This site poses a problem of mixed chemistry. Exposed aromatic rings lie beside acidic side chains, so a binder has to cover greasy surface without stripping water from charges it cannot compensate. The target is a thioredoxin from Companilactobacillus, and the binder is an antibody Fv with a heavy chain (HC) and a light chain (LC).

Target: MMNVLKNLTTENFSQKNETGINLLSFSKDWCAQCYTQQPILEQAAEKYRERIHFYQINADDNVDLIKKYNVLSAPSLVVEKDGRAVYDVAGFLDQEQLESIIAYYL

Starting binder: VH: EVQLVESGGGLVQPGGSLRLSCAASGFTIYYKYIHWVRQAPGKGLEWVAVVKLSQGSTNYADSVKGRFTISADTSKNTAYLQMNSLRAEDTAVYYCSRLEGSSKLGLDYWGQGTLVTVSS VL: DIQMTQSPSSLSASVGDRVTITCRASQDIGIALAWYQQKPGKAPKLLIYSASYLQSGVPSRFSGSRSGTDFTLTISSLQPEDFATYYCQQIDFSRRRLTFGQGTKVEIK

Computed backbone of the complex, before any changes:
């Protein structure tokens, strides 16, 4: 299985789901913590695929999305509810931390 | 289906030039790192160069810097390796390969390679 | 530059054997290491990415592990199709370069 998170870019941003819960993951190229974060995100995306839309955004490729979400560093996570950002956090999240965030917003 | 297909290899004299192509299908190269990796006969793998168009990013191995130029053309979904001032030690099979960039630390798709032979 | 020391350079084994191949990095590279299999006349094939994660379609008898700067590829029960040359490869984040180990040829005993 290659990647269960949908790539979100400036070009396809209008196709983003606008209802329910989205998790937007921001990463950068050559970012050691981003690579460590990835398997944890993929496991959650598989577990919650029926209830949450998972997106990944390359911060180096999509500067306007970084500005839109006020993301200052990578890795970062933004939670959206019905298209509105309701939570954001910078830094690496282990499995327990990510699951706690998800549980709070479901 | 993701595919990479190399072409442009052949026999060339020392000091000559060749341009290799890496045609991609099943994905858009604009957002991916495309790498060239070579393998001399009976030898191991040697990384050569990388390009990522979305960031205008390139880099080269010291053994080829100043002689090789990597580029890419989004309209043709193709990466190129311009090889100048070729030497006998550049004789190798040249592979192109893809790196996801921000998610996976590994070259997940490879072409079948194109042979470059530098000899008199 | 980061040096990768892959060992052994070759080994002989029988079907069913447990095979262990190691790579040592000259400095801390985190999980920035991949393992590849290459058969004669073929392109390399990704086995393990990010030190320990199995690439899609790769049999579960392959596994990768990390202890500090020491990385290990293990084949738990060698199969006939596993006789090949194996390479580790690191990503140097600071120089934005890749470096391969010299390879380990796994031959039938």
């Amino acid at each position: 299985m290659m990647n269960v998170l949908k790539n979100l870019t400036t070009e396809n941003f209008s196709q983003k789901n606008e209802t329910g819960i989205n998790l937007l993951s921001f990463s950068k190229d050559w970012c050691a913590q981003c690579y460590t974060q990835q398997p944890i995100l993929e496991q959650a995306a598989e577990k919650y695929r029926e209830r949450i839309h998972f997106y990944q955004i390359n911060a180096d490729d999509n500067v306007d999305l970084i500005k839109k979400y006020n993301v200052l560093s990578a890795p970062s996570l933004v939670v959206e509810k019905d298209g509105r950002a309701v939570y954001d956090v910078a830094g690496f999240l282990d499995q327990e931390q990510l699951e706690s965030i998800i549980a709070y917003y479901l | 289906e993701v595919q990479l297909v190399e072409s442009g290899g052949g026999l060339v004299q020392p000091g000559g030039s060749l341009r290799l192509s890496c045609a991609a299908s099943g994905f858009t190269i604009y957002y991916k790192y495309i790498h060239w990796v070579r393998q001399a006969p009976g030898k191991g793998l040697e990384w050569v160069a990388v390009v990522k168009l979305s960031q205008g990013s390139t880099n080269y191995a010291d053994s080829v810097k100043g002689r090789f130029t990597i580029s890419a053309d989004t309209s043709k979904n193709t990466a190129y390796l311009q090889m100048n001032s070729l030497r006998a030690e550049d004789t190798a099979v040249y592979y192109c390969s893809r790196l996801e960039g921000s998610s996976k630390l590994g070259l997940d798709y490879w072409g079948q390679g194109t042979l470059v032979t530098v000899s008199s | 530059d980061i040096q990768m020391t892959q060992s052994p350079s070759s080994l002989s084994a029988s079907v069913g054997d447990r095979v262990t191949i190691t790579c040592r990095a000259s400095q801390d590279i985190g999980i920035a290491l991949a393992w590849y299999q290459q058969k004669p006349g073929k392109a390399p094939k990704l086995l393990i990415y990010s030190a320990s994660y199995l690439q899609s379609g790769v049999p579960s008898r392959f596994s990768g592990s990390r202890s500090g700067t020491d990385f290990t590829l293990t084949i738990s029960s060698l199969q006939p199709e596993d006789f090949a040359t194996y390479y580790c490869q690191q990503i140097d984040f600071s120089r934005r370069r890749l470096t391969f180990g010299q390879g380990t040829k796994v031959e039938i005993k």

Numbering runs sequentially along each chain, not by an antibody scheme. Binder residues carry HC or LC, and unprefixed residues are the target's. Each design is compared with the template, the best design so far. However plausible, the structures and binding effects here are predictions, not measurements.

## Design 1: HC Q55V/HC G101P/LC Y53S

Following these three edits, the complex shows improved predicted binding, and this becomes the template. In CDR-H2, HC V55 keeps the glutamine's contact with D60 but not its hydrogen bonds to D29 and D61. In CDR-H3, proline gives up a backbone hydrogen bond to Y35, while in CDR-L2, serine lets go of P39. No single edit can be credited from this comparison.

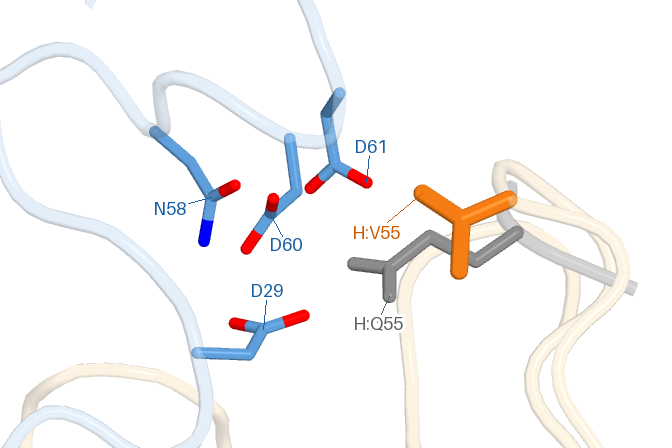
HC Q55V near D29, N58, D60 and D61, with the old side chain gray, the new one orange and target residues blue. These views use one predicted model apiece and draw its polar contacts as dashes; the description keeps to bonds found in a majority of the models.

## Design 2: LC F93W

Due to LC F93W, the modelled interaction is severely undermined. The CDR-L3 phenylalanine nestles against W30, C31, A32 and Y35, whereas the tryptophan variant cannot be placed reliably. The larger ring probably does not fit, and the template stands.

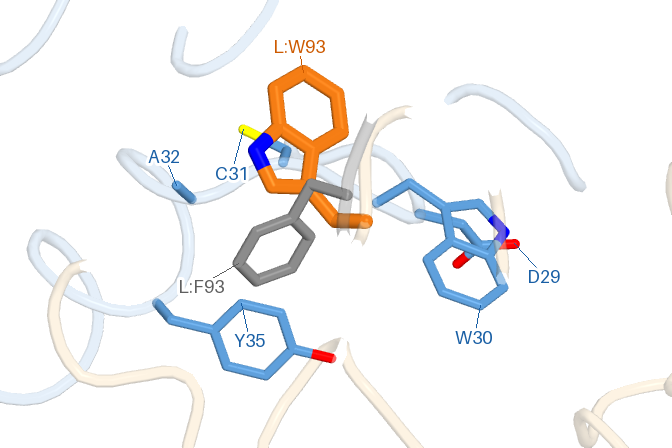
LC F93W, overlaid on the template's pose, beside D29, W30, C31, A32 and Y35.

## Design 3: HC Y33L

HC Y33L is expected to improve binding greatly, and it is carried forward. The CDR-H1 tyrosine touches and hydrogen-bonds to D29 and W30; leucine keeps only nonpolar contact with W30. Meanwhile HC L99 meets Y35, HC P101 meets D29, and HC S102 bonds to the K28 backbone. A smaller side chain may let CDR-H3 settle closer.

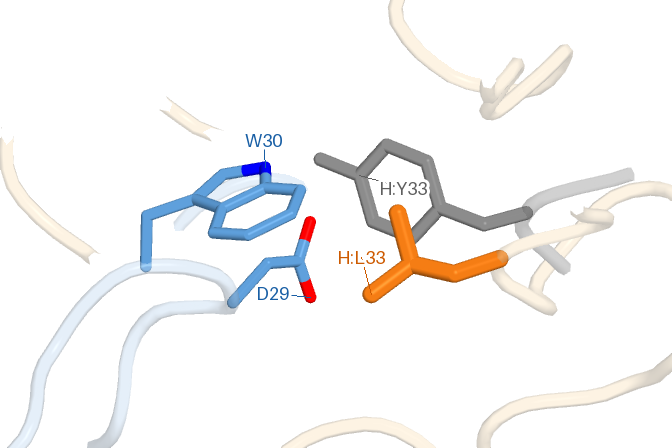
HC Y33L beside D29 and W30.

## Design 4: HC K32A

It is through HC K32A that CDR-H1 loses a charge, and predicted affinity falls, so the edit is dropped. Neither residue holds a steady contact with the target. The bond from HC S102 to K28 disappears, but the contacts offer no clear explanation.

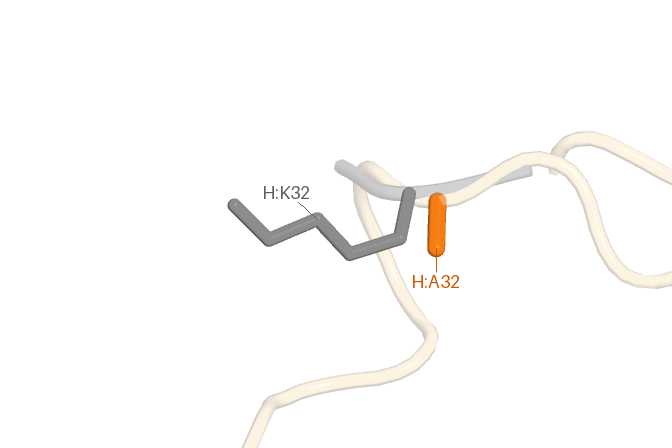
HC K32A, with no target residue close enough to draw.

## Design 5: HC P101G

Following HC P101G, the complex shows greatly impaired binding in the model, and proline stays. Glycine regains its backbone hydrogen bond to Y35 but loses the ring's contact with D29. Although CDR-H1 gains contacts, HC L99 and HC S102 lose their hold on Y35. Proline restricts the backbone and likely keeps CDR-H3 in a useful shape.

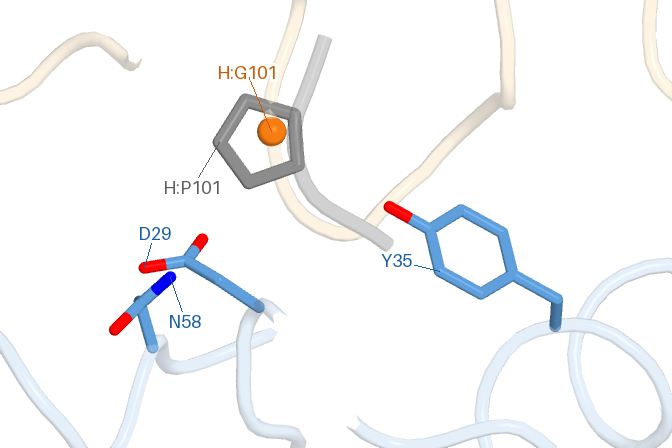
HC P101G near D29, Y35 and N58.

## Design 6: HC S102G

Due to HC S102G, CDR-H3 loses a hydroxyl, yet the predicted interaction is essentially undisturbed. Hydrogen bonds to S27 and the K28 backbone vanish, while the main-chain bond to Y35 survives. The lost bonds may be worth little more than bonds to water. The template keeps serine.

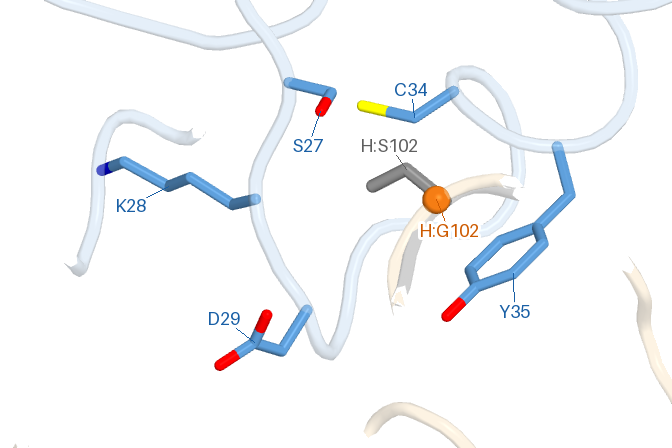
HC S102G among S27, K28, D29, C34 and Y35.

## Design 7: HC V55R

HC V55R is expected to weaken binding, so valine remains. Arginine preserves the contact with D60 and adds both a salt bridge and a hydrogen bond to its backbone. These may not repay the cost of desolvating and ordering a long, flexible side chain.

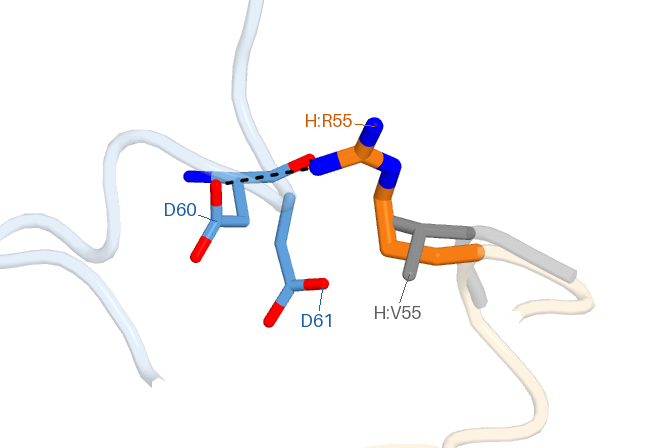
HC V55R beside D60 and D61.

## Design 8: HC K104L/LC F93L/LC R96L

It is through these edits that both CDR3 loops gain leucine, and computed affinity falls sharply. In the template, HC K104 grazes Y35, LC F93 covers the patch from W30 to Y35, and LC R96 lies against W30. The variant has no trustworthy pose and is discarded, with the blame impossible to apportion.

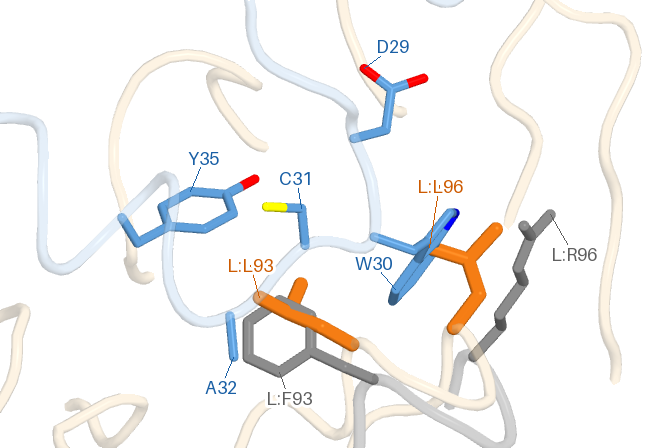
LC F93L/LC R96L, overlaid on the template's pose, near D29, W30, C31, A32 and Y35.

## Design 9: HC E100L

Following HC E100L, the complex shows impaired predicted binding, and the template stands. Glutamate only brushes Y35, and leucine makes no lasting contact. HC L33 gains D29, but HC L99 leaves Y35 and HC S102 releases S27 and K28. The glutamate may act indirectly, by supporting the shape of CDR-H3.

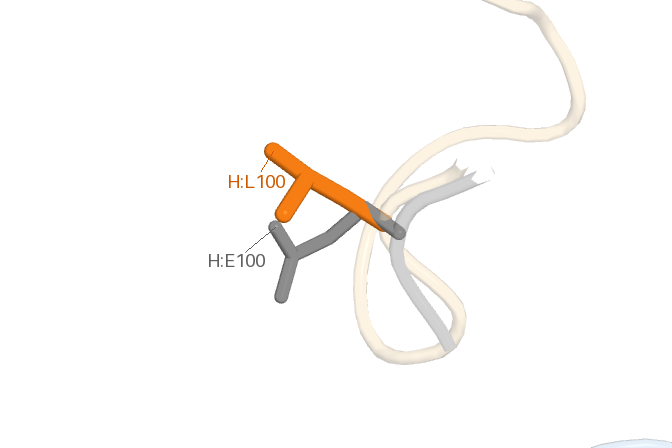
HC E100L, with no target residue within drawing range.

## Design 10: HC P101A

Due to HC P101A, the computed interaction is badly undermined, and proline is again retained. Alanine loses D29 and merely skims Y35, while HC L99 and HC S102 also shed contacts. Since neither glycine nor alanine substitutes, the ring itself seems to matter, through rigidity, contact with D29, or both.

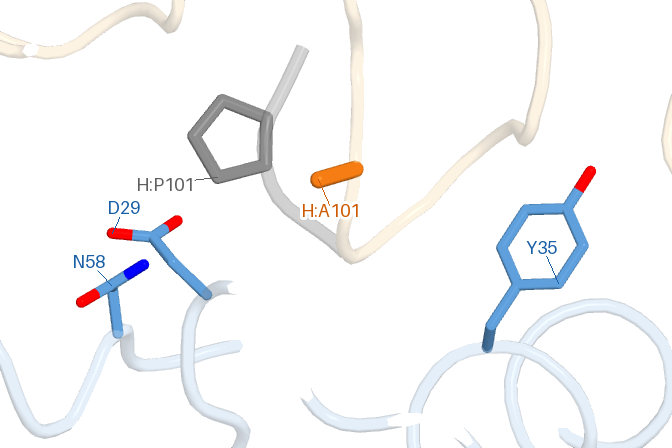
HC P101A near D29, Y35 and N58.

## Design 11: LC F93V

LC F93V is expected to weaken binding greatly and is not kept. Valine still reaches W30 and Y35 but misses C31 and A32. Despite new contacts with E11 and Q38, the HC loses some of its grip on D29 and Y35. Tryptophan appears too large here and valine too small.

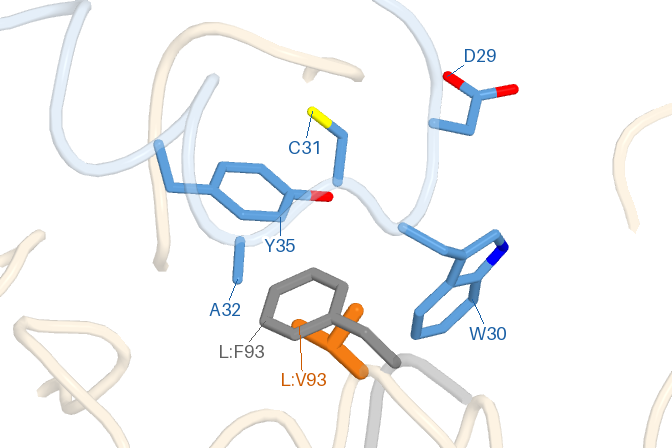
LC F93V beside D29, W30, C31, A32 and Y35.

## Design 12: LC S53Y

It is through LC S53Y that the original tyrosine returns, and predicted affinity rises, giving a new template. Serine has no steady partner, whereas tyrosine rests on P39, a favorable pairing of aromatic and proline rings. HC S102 loses its bond to S27. In hindsight, design 1 probably advanced despite its LC edit.

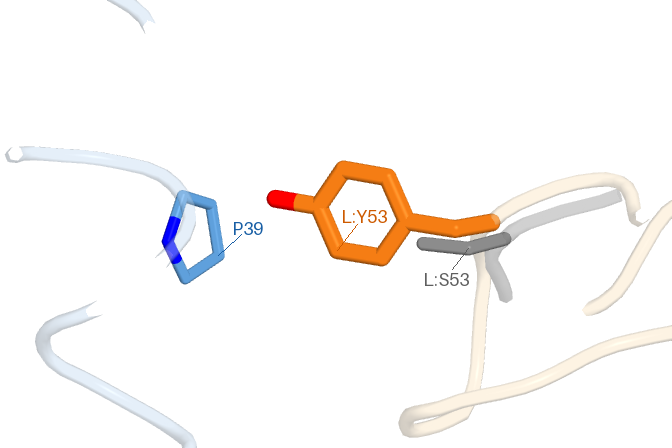
LC S53Y beside P39.

## Design 13: HC S102W

Following HC S102W, the modelled complex shows greatly impaired binding, and serine stays. Tryptophan keeps the backbone bond to Y35 and trades the K28 bond for contact with S27, Q56 and N58. However, LC I31 loses T36 and LC Y53 loses P39. Given that glycine is tolerated, bulk here probably levers the LC away.

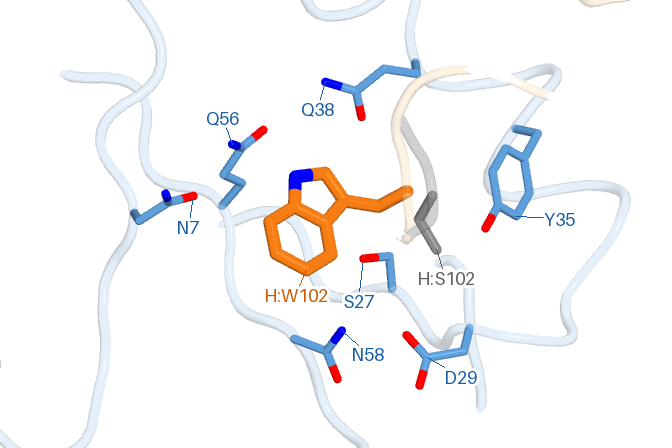
HC S102W among N7, S27, D29, Y35, Q38, Q56 and N58.

## Design 14: HC L105R

Due to HC L105R, the predicted interaction is reinforced, and this becomes the template. Leucine lies against Y35, while arginine forms a salt bridge with E42. CDR-H3 also rearranges: HC K104 bonds to S27 and touches C34, and HC S102 exchanges its bonds with K28 and Y35 for a backbone bond to Q38. The gain may reflect both the charge pair and this reseating.

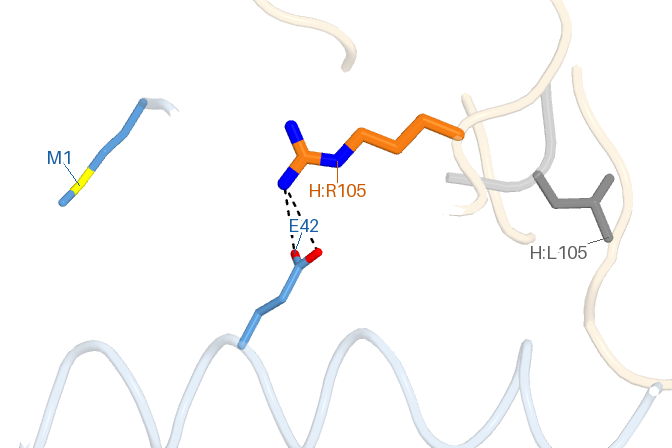
HC L105R near M1 and E42, with the old binder overlaid on the new pose.

## Design 15: LC I31T/LC Y53V/LC F93L

These three edits are expected to weaken binding greatly, and none is kept. In CDR-L1, threonine scarcely reaches Y35 and T36, which isoleucine covers. LC V53 loses P39, and LC L93 retains W30, C31 and A32 but loses Y35. HC K104 shifts its bond from S27 to K28. Thinner coverage of the helix is a likely cause, though the edits cannot be separated.

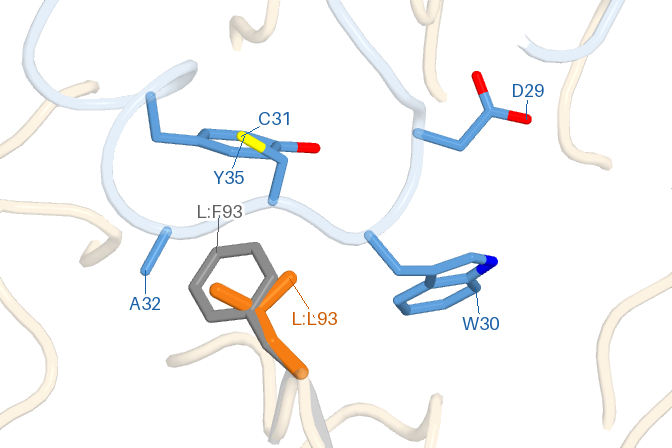
LC F93L beside D29, W30, C31, A32 and Y35.

## Design 16: HC S103T

It is through HC S103T that CDR-H3 gains a methyl group, and predicted affinity holds about steady. Both residues make only glancing contact with Q38 and E42, so the methyl apparently has little to bury or disturb. The template is unchanged.

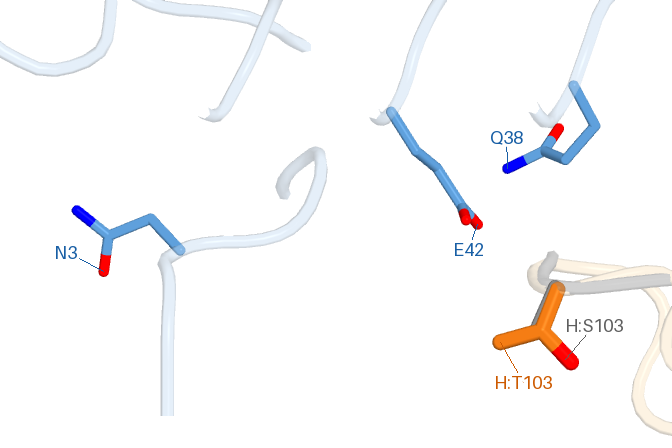
HC S103T near N3, Q38 and E42.

## Design 17: HC Y31K

Following HC Y31K, the complex shows essentially unchanged predicted binding, and tyrosine stays. Lysine maintains this CDR-H1 position's contact with D61 and adds a salt bridge to E11. Water probably screens such a peripheral charge pair, leaving little net gain.

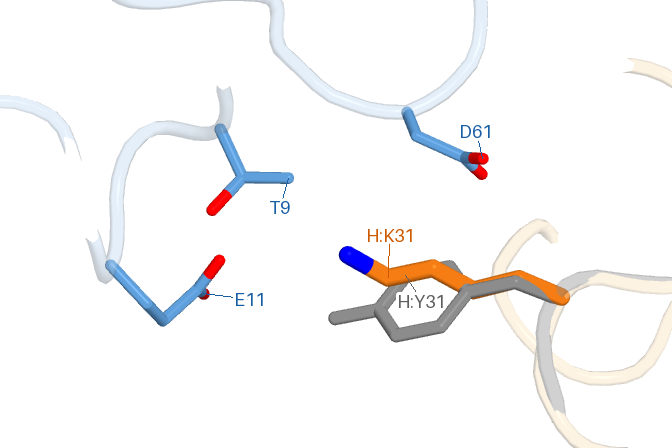
HC Y31K near T9, E11 and D61.

## Design 18: HC K52W/HC K104L/LC S50T

Due to these three edits, the modelled interaction is severely undermined, and the template stands. There, HC K52 in CDR-H2 forms salt bridges with D29 and D61, HC K104 engages S27, C34 and Y35, and LC S50 in CDR-L2 just brushes Y35. The variant yields no dependable pose. Replacing the lysines with hydrophobic residues is a plausible cause, but no edit is tested alone.

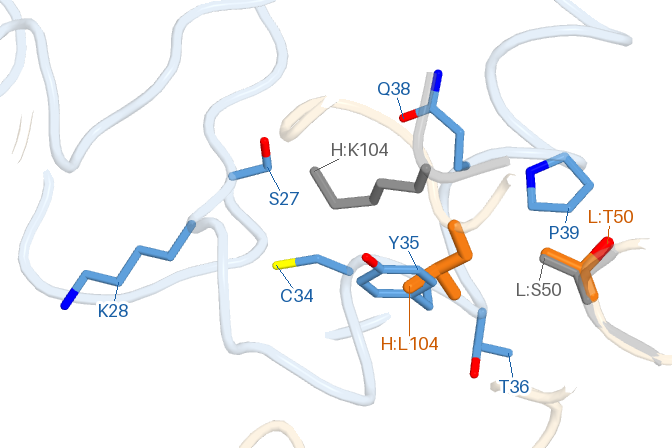
HC K104L/LC S50T, overlaid on the template's pose, near S27, K28, C34, Y35, T36, Q38 and P39.

## What the target asks of a binder

Design 14 is the best overall, with a confidently modelled interface and far better predicted binding than the start. It carries HC Y33L/HC Q55V/HC G101P/HC L105R, and its LC is back to the original.

Final binder: VH: EVQLVESGGGLVQPGGSLRLSCAASGFTIYYKLIHWVRQAPGKGLEWVAVVKLSVGSTNYADSVKGRFTISADTSKNTAYLQMNSLRAEDTAVYYCSRLEPSSKRGLDYWGQGTLVTVSS VL: DIQMTQSPSSLSASVGDRVTITCRASQDIGIALAWYQQKPGKAPKLLIYSASYLQSGVPSRFSGSRSGTDFTLTISSLQPEDFATYYCQQIDFSRRRLTFGQGTKVEIK

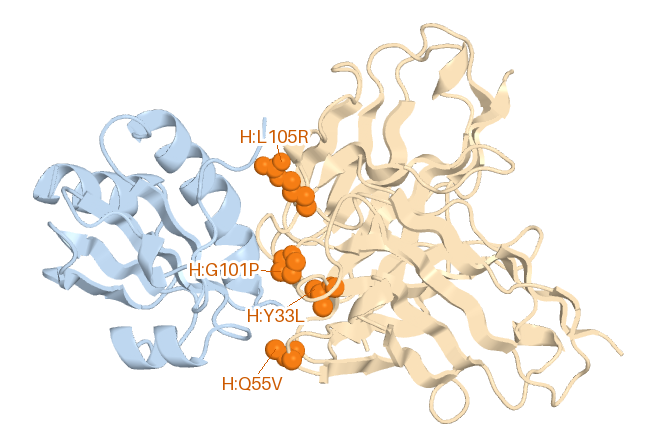
The final complex, with the target pale blue, the binder pale orange and side chains that differ from the start as orange spheres.

The predictions favor closely fitted nonpolar cover for the patch formed by W30, C31, A32 and Y35. Phenylalanine at LC 93 suits it best among the residues tried, with LC I31, LC A32, LC I91 and LC R96 alongside. P39 is better served by tyrosine than serine at LC 53. In the HC, the models prefer proline at 101 against D29, leucine over tyrosine at 33, and valine over arginine at 55 beside D60.

Positive charge is favored selectively. HC R105 pairs with E42, HC K52 bridges D29 and D61, and HC K104 reaches S27, although these lysines are never edited alone. New salt bridges to D60 or E11 bring no predicted benefit.

The predictions argue against resizing LC F93, replacing HC P101 or putting bulk at HC 102. They also favor keeping HC K32 and HC E100, which seem to matter despite having little or no contact with the target.